Q: My target is the transcriptional regulator SinR: MSENIGFDNRDRFIELGITISAIRKMKGLSQEELAIRANISRSHLSSIEAPNIVRPFSLEVLYNIADALDVSAGDLLNIKFPFSDVKKESK

The starting antibody Fv is: VH: QVQLQQSGPRLVRPSQTLSLTCAISGDSISKRRVAWSWIRQSPSRGLEWLGRTRYRSSWKNDYAVSVKSRITVNPDTSRNQFTLQLNSVTPEDTALYYCARGLMLSGGRGDGFDYWGQGTLVTVSS VL: QSALTQPASVSGSPGQSITISCTGTSSDDGKIFFLSWYQQHPDKAPKVLLYEFKPPNSGVSSRFSGSKSGNTASLTISGLQAEDQADYHCSSLQRGFSWVFGGGTKLTVL

Predicted complex (target, then binder):
């Protein structure tokens, strides 16, 4: 019995968190400032942005972060940054 | 020069809908890095932000919790204006109503309100 | 109840400096973010003085300055003049894109 749908998307969650962090920094926002704009806790945003942790979150949170950064959710999902060295599927 | 010109009735009976219009000149309502807000002022509560509309790829509205169940802010791109509708008014809704432009993060530093309409005093009474 | 506390009134004499405070609550919901200051003369709409401690344009006198220490922001007016007699409001972003205003401060120039 398989429970690893989230497992199949680990790299995507890591990349999304890195992208959020990079755009936030480019816009000059602290994690606390982005979290208040997106109506989430700072610790929740920290977990989302962490490059070494996979933390799933809802589409509502994704849209709220995109709105708070003044970008589209599509931009967050499609923009890639140099750090994409995440664990690949096993052989 | 950006100017905000308000219009609408000044007397509204309890339980009716308050409707105000803000016409924009010198700027476009669909400008991407601004938002268009309604703010009211009363002696008992001071300045009170009510809600906004803004355009990016689609229109999005944000409303104050205190009025969220009763408020609608509608953009009208063809007339370059936006409206306030506040339903089921009571005498507590008597206030001086302002429209205002807000700068968003990407449009400048701070999310303050840089242009204001002249104000419309709306009295809710029978 | 407003999440931003301002003194109800302050006063000063021409030429003096005065400071108007704007204090959030100690809770996470009461922290000050993206603070703005507004001046409002009688029967007029508010006029923005400062965004995050900076004037929006060159149309605001350098006599107005802002600062923040902890959860308290301050508006300082130096070289007080008769035309500075007005109400002064602060505003801060709350969660999401919701704004709150302080209760306002009436400045009297003696």
């Amino acid at each position: 019995m398989s429970e690893n749908i989230g497992f199949d998307n680990r790299d995507r969650f890591i990349e999304l968190g890195i992208t959020i962090s990079a755009i936030r920094k480019m816009k000059g926002l602290s994690q606390e400032e982005l979290a208040i704009r997106a109506n989430i806790s700072r610790s929740h945003l920290s977990s989302i942005e962490a490059p070494n942790i996979v933390r799933p979150f809802s589409l509502e949170v994704l849209y709220n972060i995109a709105d708070a950064l003044d970008v589209s959710a599509g931009d967050l999902l499609n923009i890639k940054f140099p750090f994409s060295d995440v664990k690949k599927e096993s052989k | 020069q950006v100017q905000l010109q308000q219009s609408g009735p000044r007397l509204v009976r309890p339980s009716q809908t308050l409707s105000l219009t803000c016409a924009i000149s010198g700027d476009s309502i669909s400008k991407r890095r601004v938002a268009w807000s309604w703010i009211r002022q009363s002696p008992s509560r001071g300045l009170e932000w009510l809600g906004r509309t803004r355009y990016r790829s689609s229109w999005k509205n944000d409303y104050a919790v205190s009025v969220k169940s009763r408020i609608t802010v509608n953009p009208d791109t063809s007339r370059n204006q936006f409206t306030l509708q506040l339903n089921s008014v009571t005498p507590e809704d008597t206030a001086l109503y302002y429209c205002a432009r807000g700068l968003m993060l990407s449009g400048g530093r701070g999310d303050g309100f840089d242009y204001w309409g002249q104000g419309t005093l709306v009295t809710v009474s029978s | 109840q407003s999440a931003l506390t301002q003194p109800a009134s302050v006063s000063g004499s021409p030429g003096q400096s005065i400071t108007i405070s704007c204090t959030g609550t100690s809770s996470d919901d009461g922290k000050i973010f993206f603070l703005s200051w507004y001046q409002q003369h009688p029967d007029k709409a508010p006029k923005v003085l400062l965004y995050e401690f900076k004037p929006p344009n060159s149309g605001v006198s350098s006599r107005f300055s802002g600062s923040k220490s902890g959860n308290t922001a301050s508006l300082t007016i130096s070289g007080l003049q008769a035309e500075d007699q007005a109400d002064y409001h602060c505003s801060s972003l709350q969660r999401g894109f919701s704004w709150v205003f302080g209760g306002g401060t009436k400045l009297t120039v003696l």

How does it sit?

A: Numbering each chain sequentially, heavy-chain Arg54, Arg56 and Lys60 face target Asp67 and Asp70, while light-chain phenylalanines cover the target helix carrying Glu32, Glu33, Ile36 and Arg37. All structures and binding outcomes here are predictions, with no measurements behind them.

Q: Heavy-chain Arg56His replaces a salt bridge to target Asp70, and light-chain Phe33Ile a ring against target Glu32, Glu33 and Ile36. Do they impair binding?

A: Yes, predicted binding is severely impaired, and no reliable pose emerges. Histidine probably lacks arginine's reach and charge, though either substitution could be responsible.

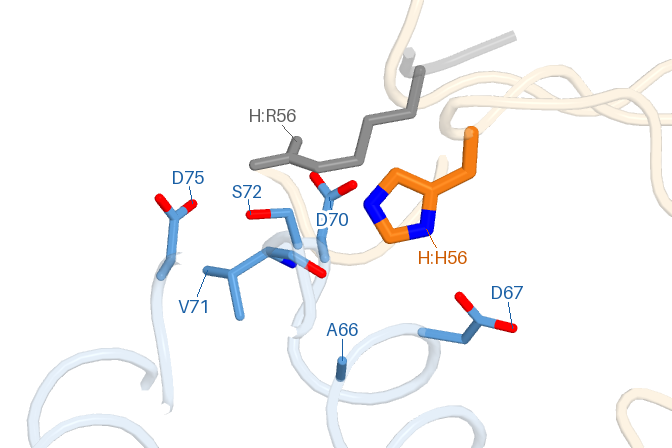
Heavy-chain Arg56His near target Asp67, Asp70 and Val71, with the old side chain gray, the new orange and the target blue. Only one of the repeated predictions is pictured each time, with dashes for its possible hydrogen bonds; the text follows the consensus of the predictions, so the two can differ.

Q: Heavy-chain Ser106 hydrogen-bonds to target Asp70, light-chain Phe33 covers the helix, and light-chain Ser98 has no lasting contact. What is expected from Ser106Phe, Phe33Tyr and Ser98Thr?

A: Binding is likely far weaker than at the start. The mutant finds no clear placement, and the contacts don't reveal why.

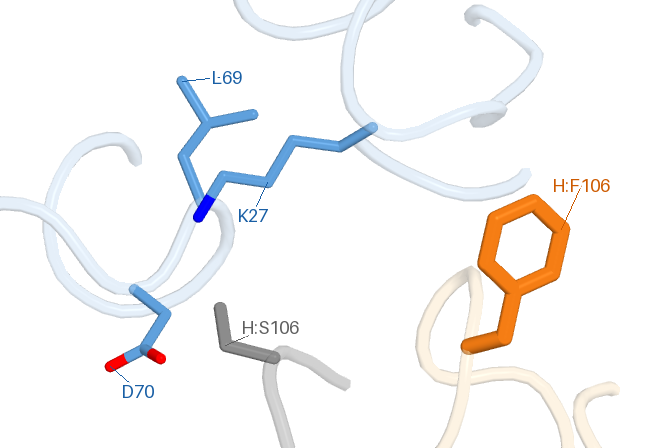
Heavy-chain Ser106Phe, overlaid near target Lys27, Leu69 and Asp70.

Q: Heavy-chain Arg54 pairs with target Asp67. Light-chain Phe33 and Arg95 touch target Ile36, with Arg95 also hydrogen-bonding to the target's Ile40 backbone. Does a mutant with Arg54Gln, Phe33Val and Arg95Gly at least match the working design?

A: No, it is predicted to fall far short, without a settled pose. Shortening three contacting side chains plausibly removes too much interface.

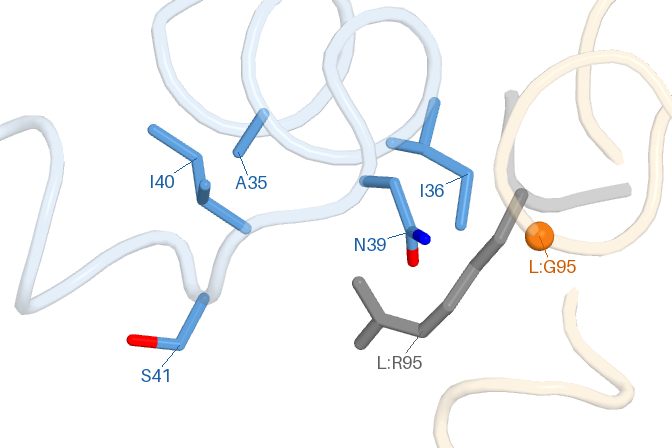
Light-chain Arg95Gly, overlaid near target Ile36 and Ile40.

Q: Heavy-chain Met104 grazes target Asp70, light-chain Phe34 rests on target Leu29, Glu33 and Arg37, and light-chain Arg95 reaches target Ile40. True or false: Met104Lys, Phe34Asp and Arg95Lys would improve binding.

A: False, predicted binding is far worse, with no convincing pose. Aspartate may both sacrifice packing and repel target Glu33.

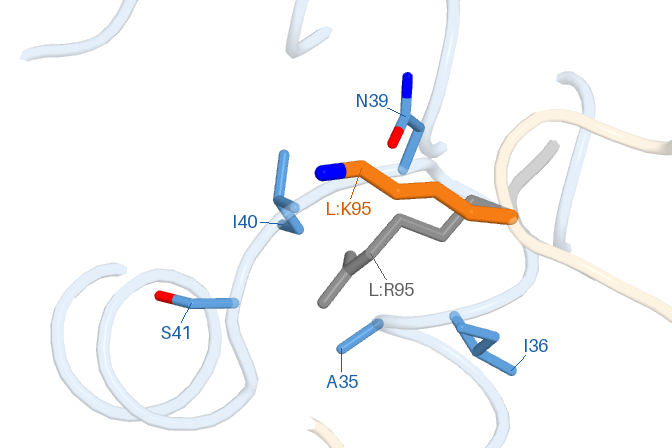
Light-chain Arg95Lys, overlaid near target Ile36 and Ile40.

Q: Heavy-chain Arg56Phe and light-chain Lys31Arg change the partners of target Asp70 and Glu32, while light-chain Phe34Trp enlarges the ring on target Leu29. Would this mutant lose grip?

A: Yes, its modelled grip loosens greatly, leaving its position uncertain. A lost salt bridge to Asp70 or crowding by tryptophan could contribute.

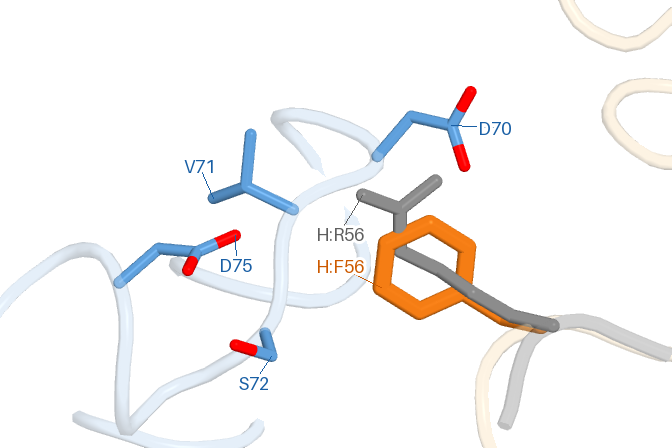
Heavy-chain Arg56Phe, overlaid near target Asp70 and Val71.

Q: Heavy-chain Arg54Tyr and Arg56Asn replace partners of target Asp67 and Asp70, and light-chain Phe33His alters the ring on target Ile36. Might binding be poorer?

A: Yes, much poorer binding is expected, with no dependable pose. Removing two positive charges probably suits this acidic patch badly.

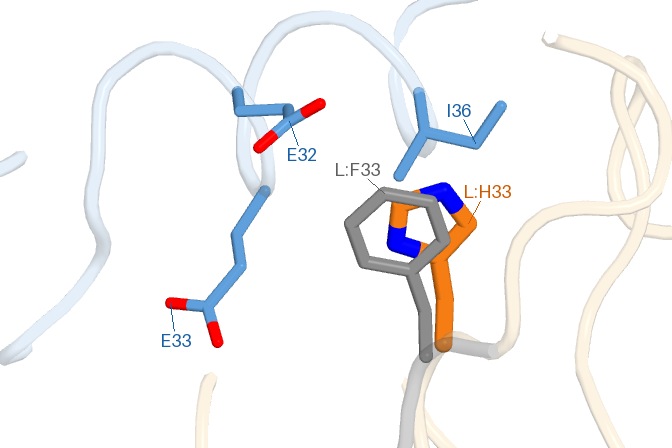
Light-chain Phe33His, overlaid near target Glu32, Glu33 and Ile36.

Q: Heavy-chain Arg54 and light-chain Lys31 pair with target Asp67 and Glu32, and light-chain Gly96 shares a backbone hydrogen bond with target Ile36. Do Arg54Tyr, Lys31Arg and Gly96Asp impair binding?

A: Yes, sharply, in the prediction. No pose is trustworthy, but tyrosine gives up a charge, and aspartate may strain a turn suited to glycine.

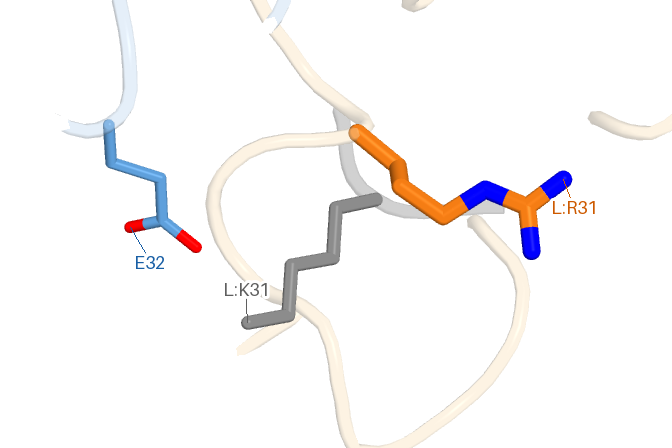
Light-chain Lys31Arg, overlaid near target Glu32.

Q: Heavy-chain Leu105 lies against target Leu29 and Arg37, and light-chain Leu93 just brushes that arginine. What is expected from Leu105Gly with Leu93Phe?

A: Binding is likely improved, and both enter the working design. Light-chain Phe93 presses against target Ile36 and Arg37, while heavy-chain Gly105 only skims the surface. Heavy-chain Arg33 gains packing against target Asp70, and light-chain Gly96 a hydrogen bond to target Asn39, though heavy-chain Lys60 loses target Asp67. The ring may fill a gap while glycine lets its loop resettle, but their effects aren't separated.

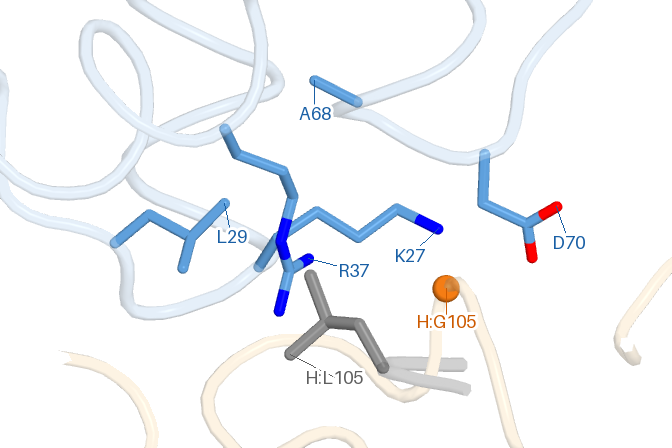
Heavy-chain Leu105Gly near target Leu29, Arg37 and Asp70.

Q: Heavy-chain Arg33 now forms a salt bridge with target Asp70, while heavy-chain Ser106 has no stable partner. True or false: Arg33Ser with Ser106Phe would outperform the working design.

A: False, it is predicted to underperform. Phe106 reaches target Lys27, Arg37, Leu69 and Asp70, but Ser33 loses contact. In this setting, the lost bridge may outweigh the added packing.

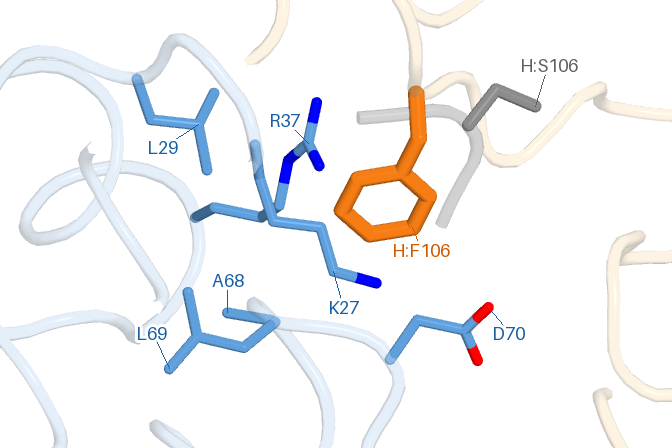
Heavy-chain Ser106Phe near target Lys27, Arg37, Leu69 and Asp70.

Q: Heavy-chain Arg32Ser and Ser106Phe both replace residues without persistent contacts. Would the grip loosen?

A: Yes, the predicted grip loosens drastically, and no clear pose remains. The contacts don't explain this.

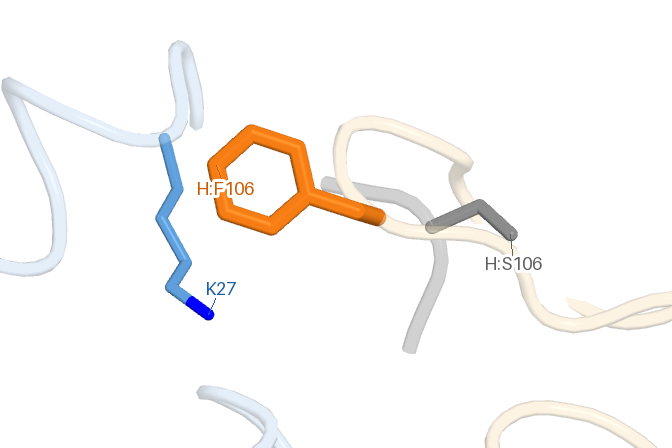
Heavy-chain Ser106Phe near target Lys27.

Q: Light-chain Phe33 covers the helix, Arg95 bonds to target Ile40, and Phe97 now touches target Ala38, Asn39 and Asn64. Might light-chain Phe33Tyr, Arg95Ser and Phe97Asn weaken binding?

A: Yes, poorer binding is expected. Tyr33 keeps the ring's contacts, Asn97 merely grazes target Arg37, and Ser95 touches target Ile36 but misses Ile40. That missing hydrogen bond is one plausible cause.

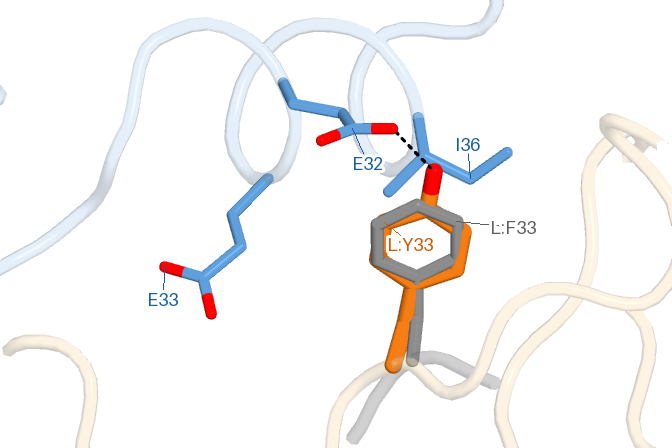
Light-chain Phe33Tyr near target Glu32, Glu33 and Ile36.

Q: Light-chain Phe34Asn, Phe93Ser and Phe97Asp replace two rings around target Arg37 and one against target Asn39. Does this mutant clear the working design's bar?

A: No, it should fall far short, and it has no reliable placement. Small polar side chains probably cannot replace so much aromatic packing.

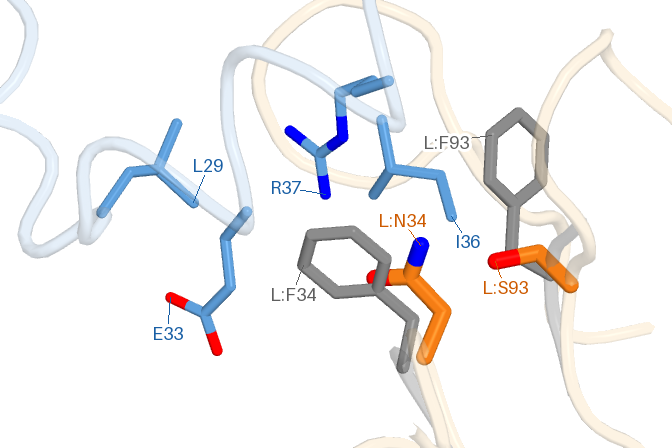
Light-chain Phe34Asn and Phe93Ser, overlaid near target Leu29, Ile36 and Arg37.

Q: Heavy-chain Arg33Val changes a partner of target Asp70, and light-chain Phe33Trp and Arg95Trp change two neighbors of target Ile36. True or false: this mutant would bind better.

A: False, computed binding is far worse, with the pose unresolved. Two tryptophans may crowd the helix.

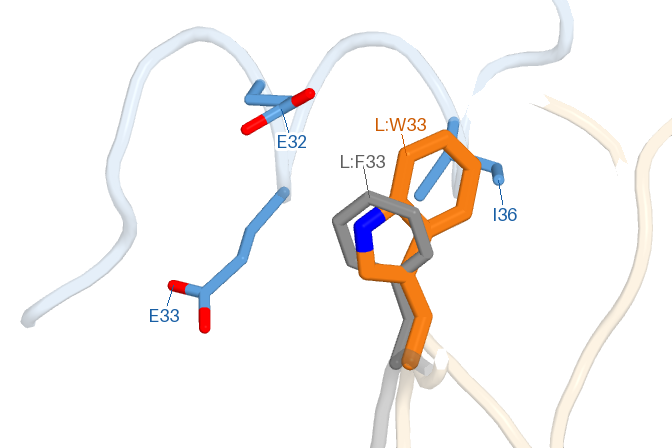
Light-chain Phe33Trp, overlaid near target Glu32, Glu33 and Ile36.

Q: Heavy-chain Arg33 pairs with target Asp70, heavy-chain Asp111 brushes target Arg37, and light-chain Gly96 bonds to target Asn39. Would Arg33Tyr, Asp111Tyr and Gly96Ser cost grip?

A: Yes, a large loss is predicted, with no settled pose. Added bulk or the loss of negative charge near Arg37 could be responsible.

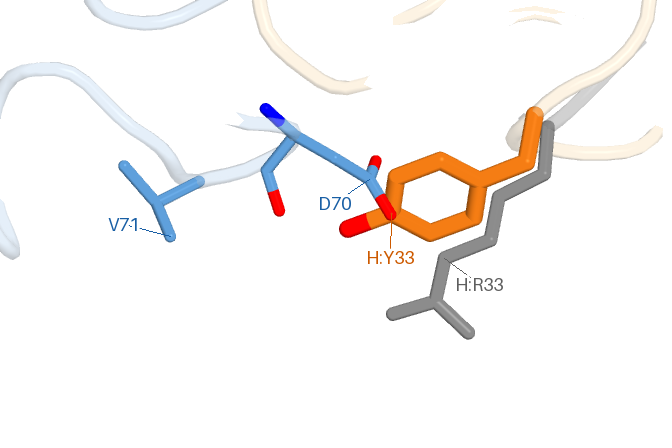
Heavy-chain Arg33Tyr, overlaid near target Asp70 and Val71.

Q: Heavy-chain Ser106 and light-chain Trp99 lack stable contacts, while light-chain Phe97 touches target Ala38, Asn39 and Asn64. Might Ser106Phe, Trp99Tyr and Phe97Asn give poorer binding?

A: No, better binding is expected, and all three join the working design. Heavy-chain Phe106 nestles among target Lys27, Leu29, Leu69 and Asp70. Heavy-chain Gly107 gains a backbone hydrogen bond with Lys27, and heavy-chain Met104 meets target Arg37. Light-chain Asn97 makes little contact, Tyr99 nothing steady, and Gly96 loses its bond to target Asn39. The new packing probably helps, but Ser106Phe also appears in weaker mutants, so its company seems to matter.

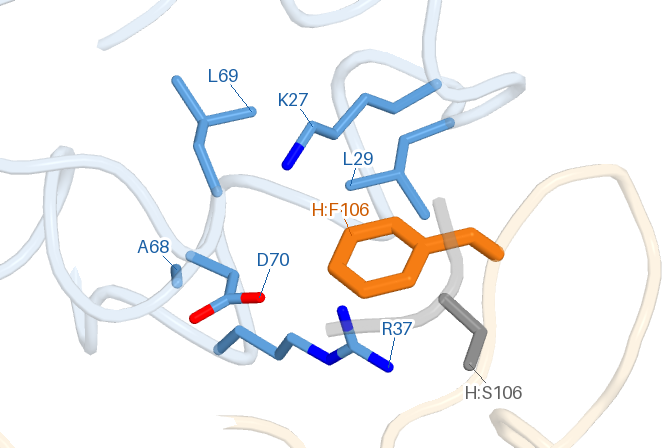
Heavy-chain Ser106Phe near target Lys27, Leu29, Leu69 and Asp70, with the old binder overlaid.

Q: Heavy-chain Arg32 and Arg33 now both form salt bridges with target Asp70, and light-chain Phe33 still covers the helix. Do Arg32Ser, Arg33Ser and Phe33Tyr impair binding?

A: No, predicted binding improves, and all three are kept. Light-chain Tyr33 hydrogen-bonds to target Glu32 while still touching Ile36. The serines only skim Asp70, but heavy-chain Met104 gains contact with it and target Ala68. Heavy-chain Arg56 loses a hydrogen bond to the target's Asp67 backbone. The new hydroxyl may help, and heavy-chain Arg54 and Arg56, both paired with Asp70, may make the other arginines dispensable.

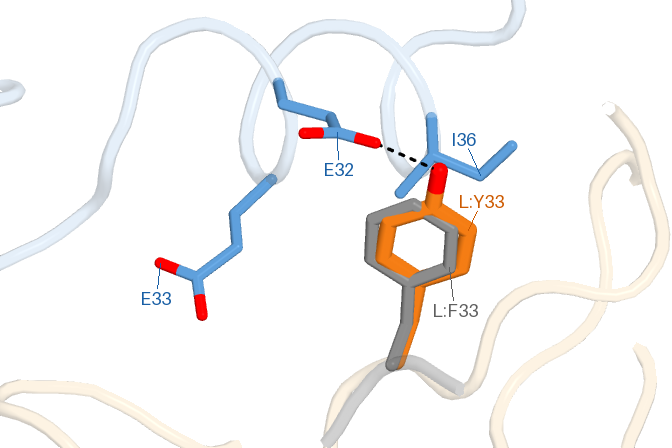
Light-chain Phe33Tyr near target Glu32, Glu33 and Ile36.

Q: Which design is best overall?

A: This last working design: VH: QVQLQQSGPRLVRPSQTLSLTCAISGDSISKSSVAWSWIRQSPSRGLEWLGRTRYRSSWKNDYAVSVKSRITVNPDTSRNQFTLQLNSVTPEDTALYYCARGLMGFGGRGDGFDYWGQGTLVTVSS VL: QSALTQPASVSGSPGQSITISCTGTSSDDGKIYFLSWYQQHPDKAPKVLLYEFKPPNSGVSSRFSGSKSGNTASLTISGLQAEDQADYHCSSFQRGNSYVFGGGTKLTVL

It carries heavy-chain Arg32Ser, Arg33Ser, Leu105Gly and Ser106Phe, plus light-chain Phe33Tyr, Leu93Phe, Phe97Asn and Trp99Tyr. It is predicted to bind far better than the start, with moderate confidence in its interface.

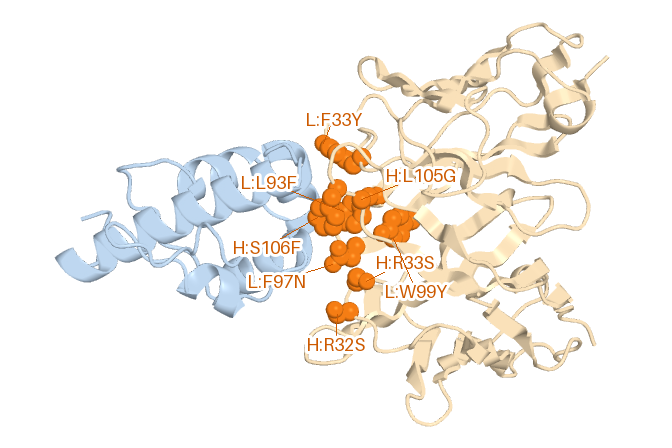
The final complex, with the target pale blue, the binder pale orange and changed side chains as orange spheres.

Q: What does this target want from a binder?

A: The predictions favor aromatic packing flanked by complementary charges. Light-chain Tyr33, Phe34 and Phe93 cover the target helix around Ile36 and Arg37. Heavy-chain Met104 and Phe106 extend that packing, with glycines at 105 and 107 supplying backbone hydrogen bonds. Heavy-chain Arg54 and Arg56 pair with target Asp70, heavy-chain Asp111 with target Arg37, and light-chain Lys31 with target Glu32, while light-chain Arg95 bonds to target Asn39 and Ile40.

They disfavor replacing heavy-chain Arg54 or Arg56, or light-chain Phe34, Arg95 or Gly96. Every mutant that does so fares worse, although each carries other substitutions too, so no single position is shown to be essential.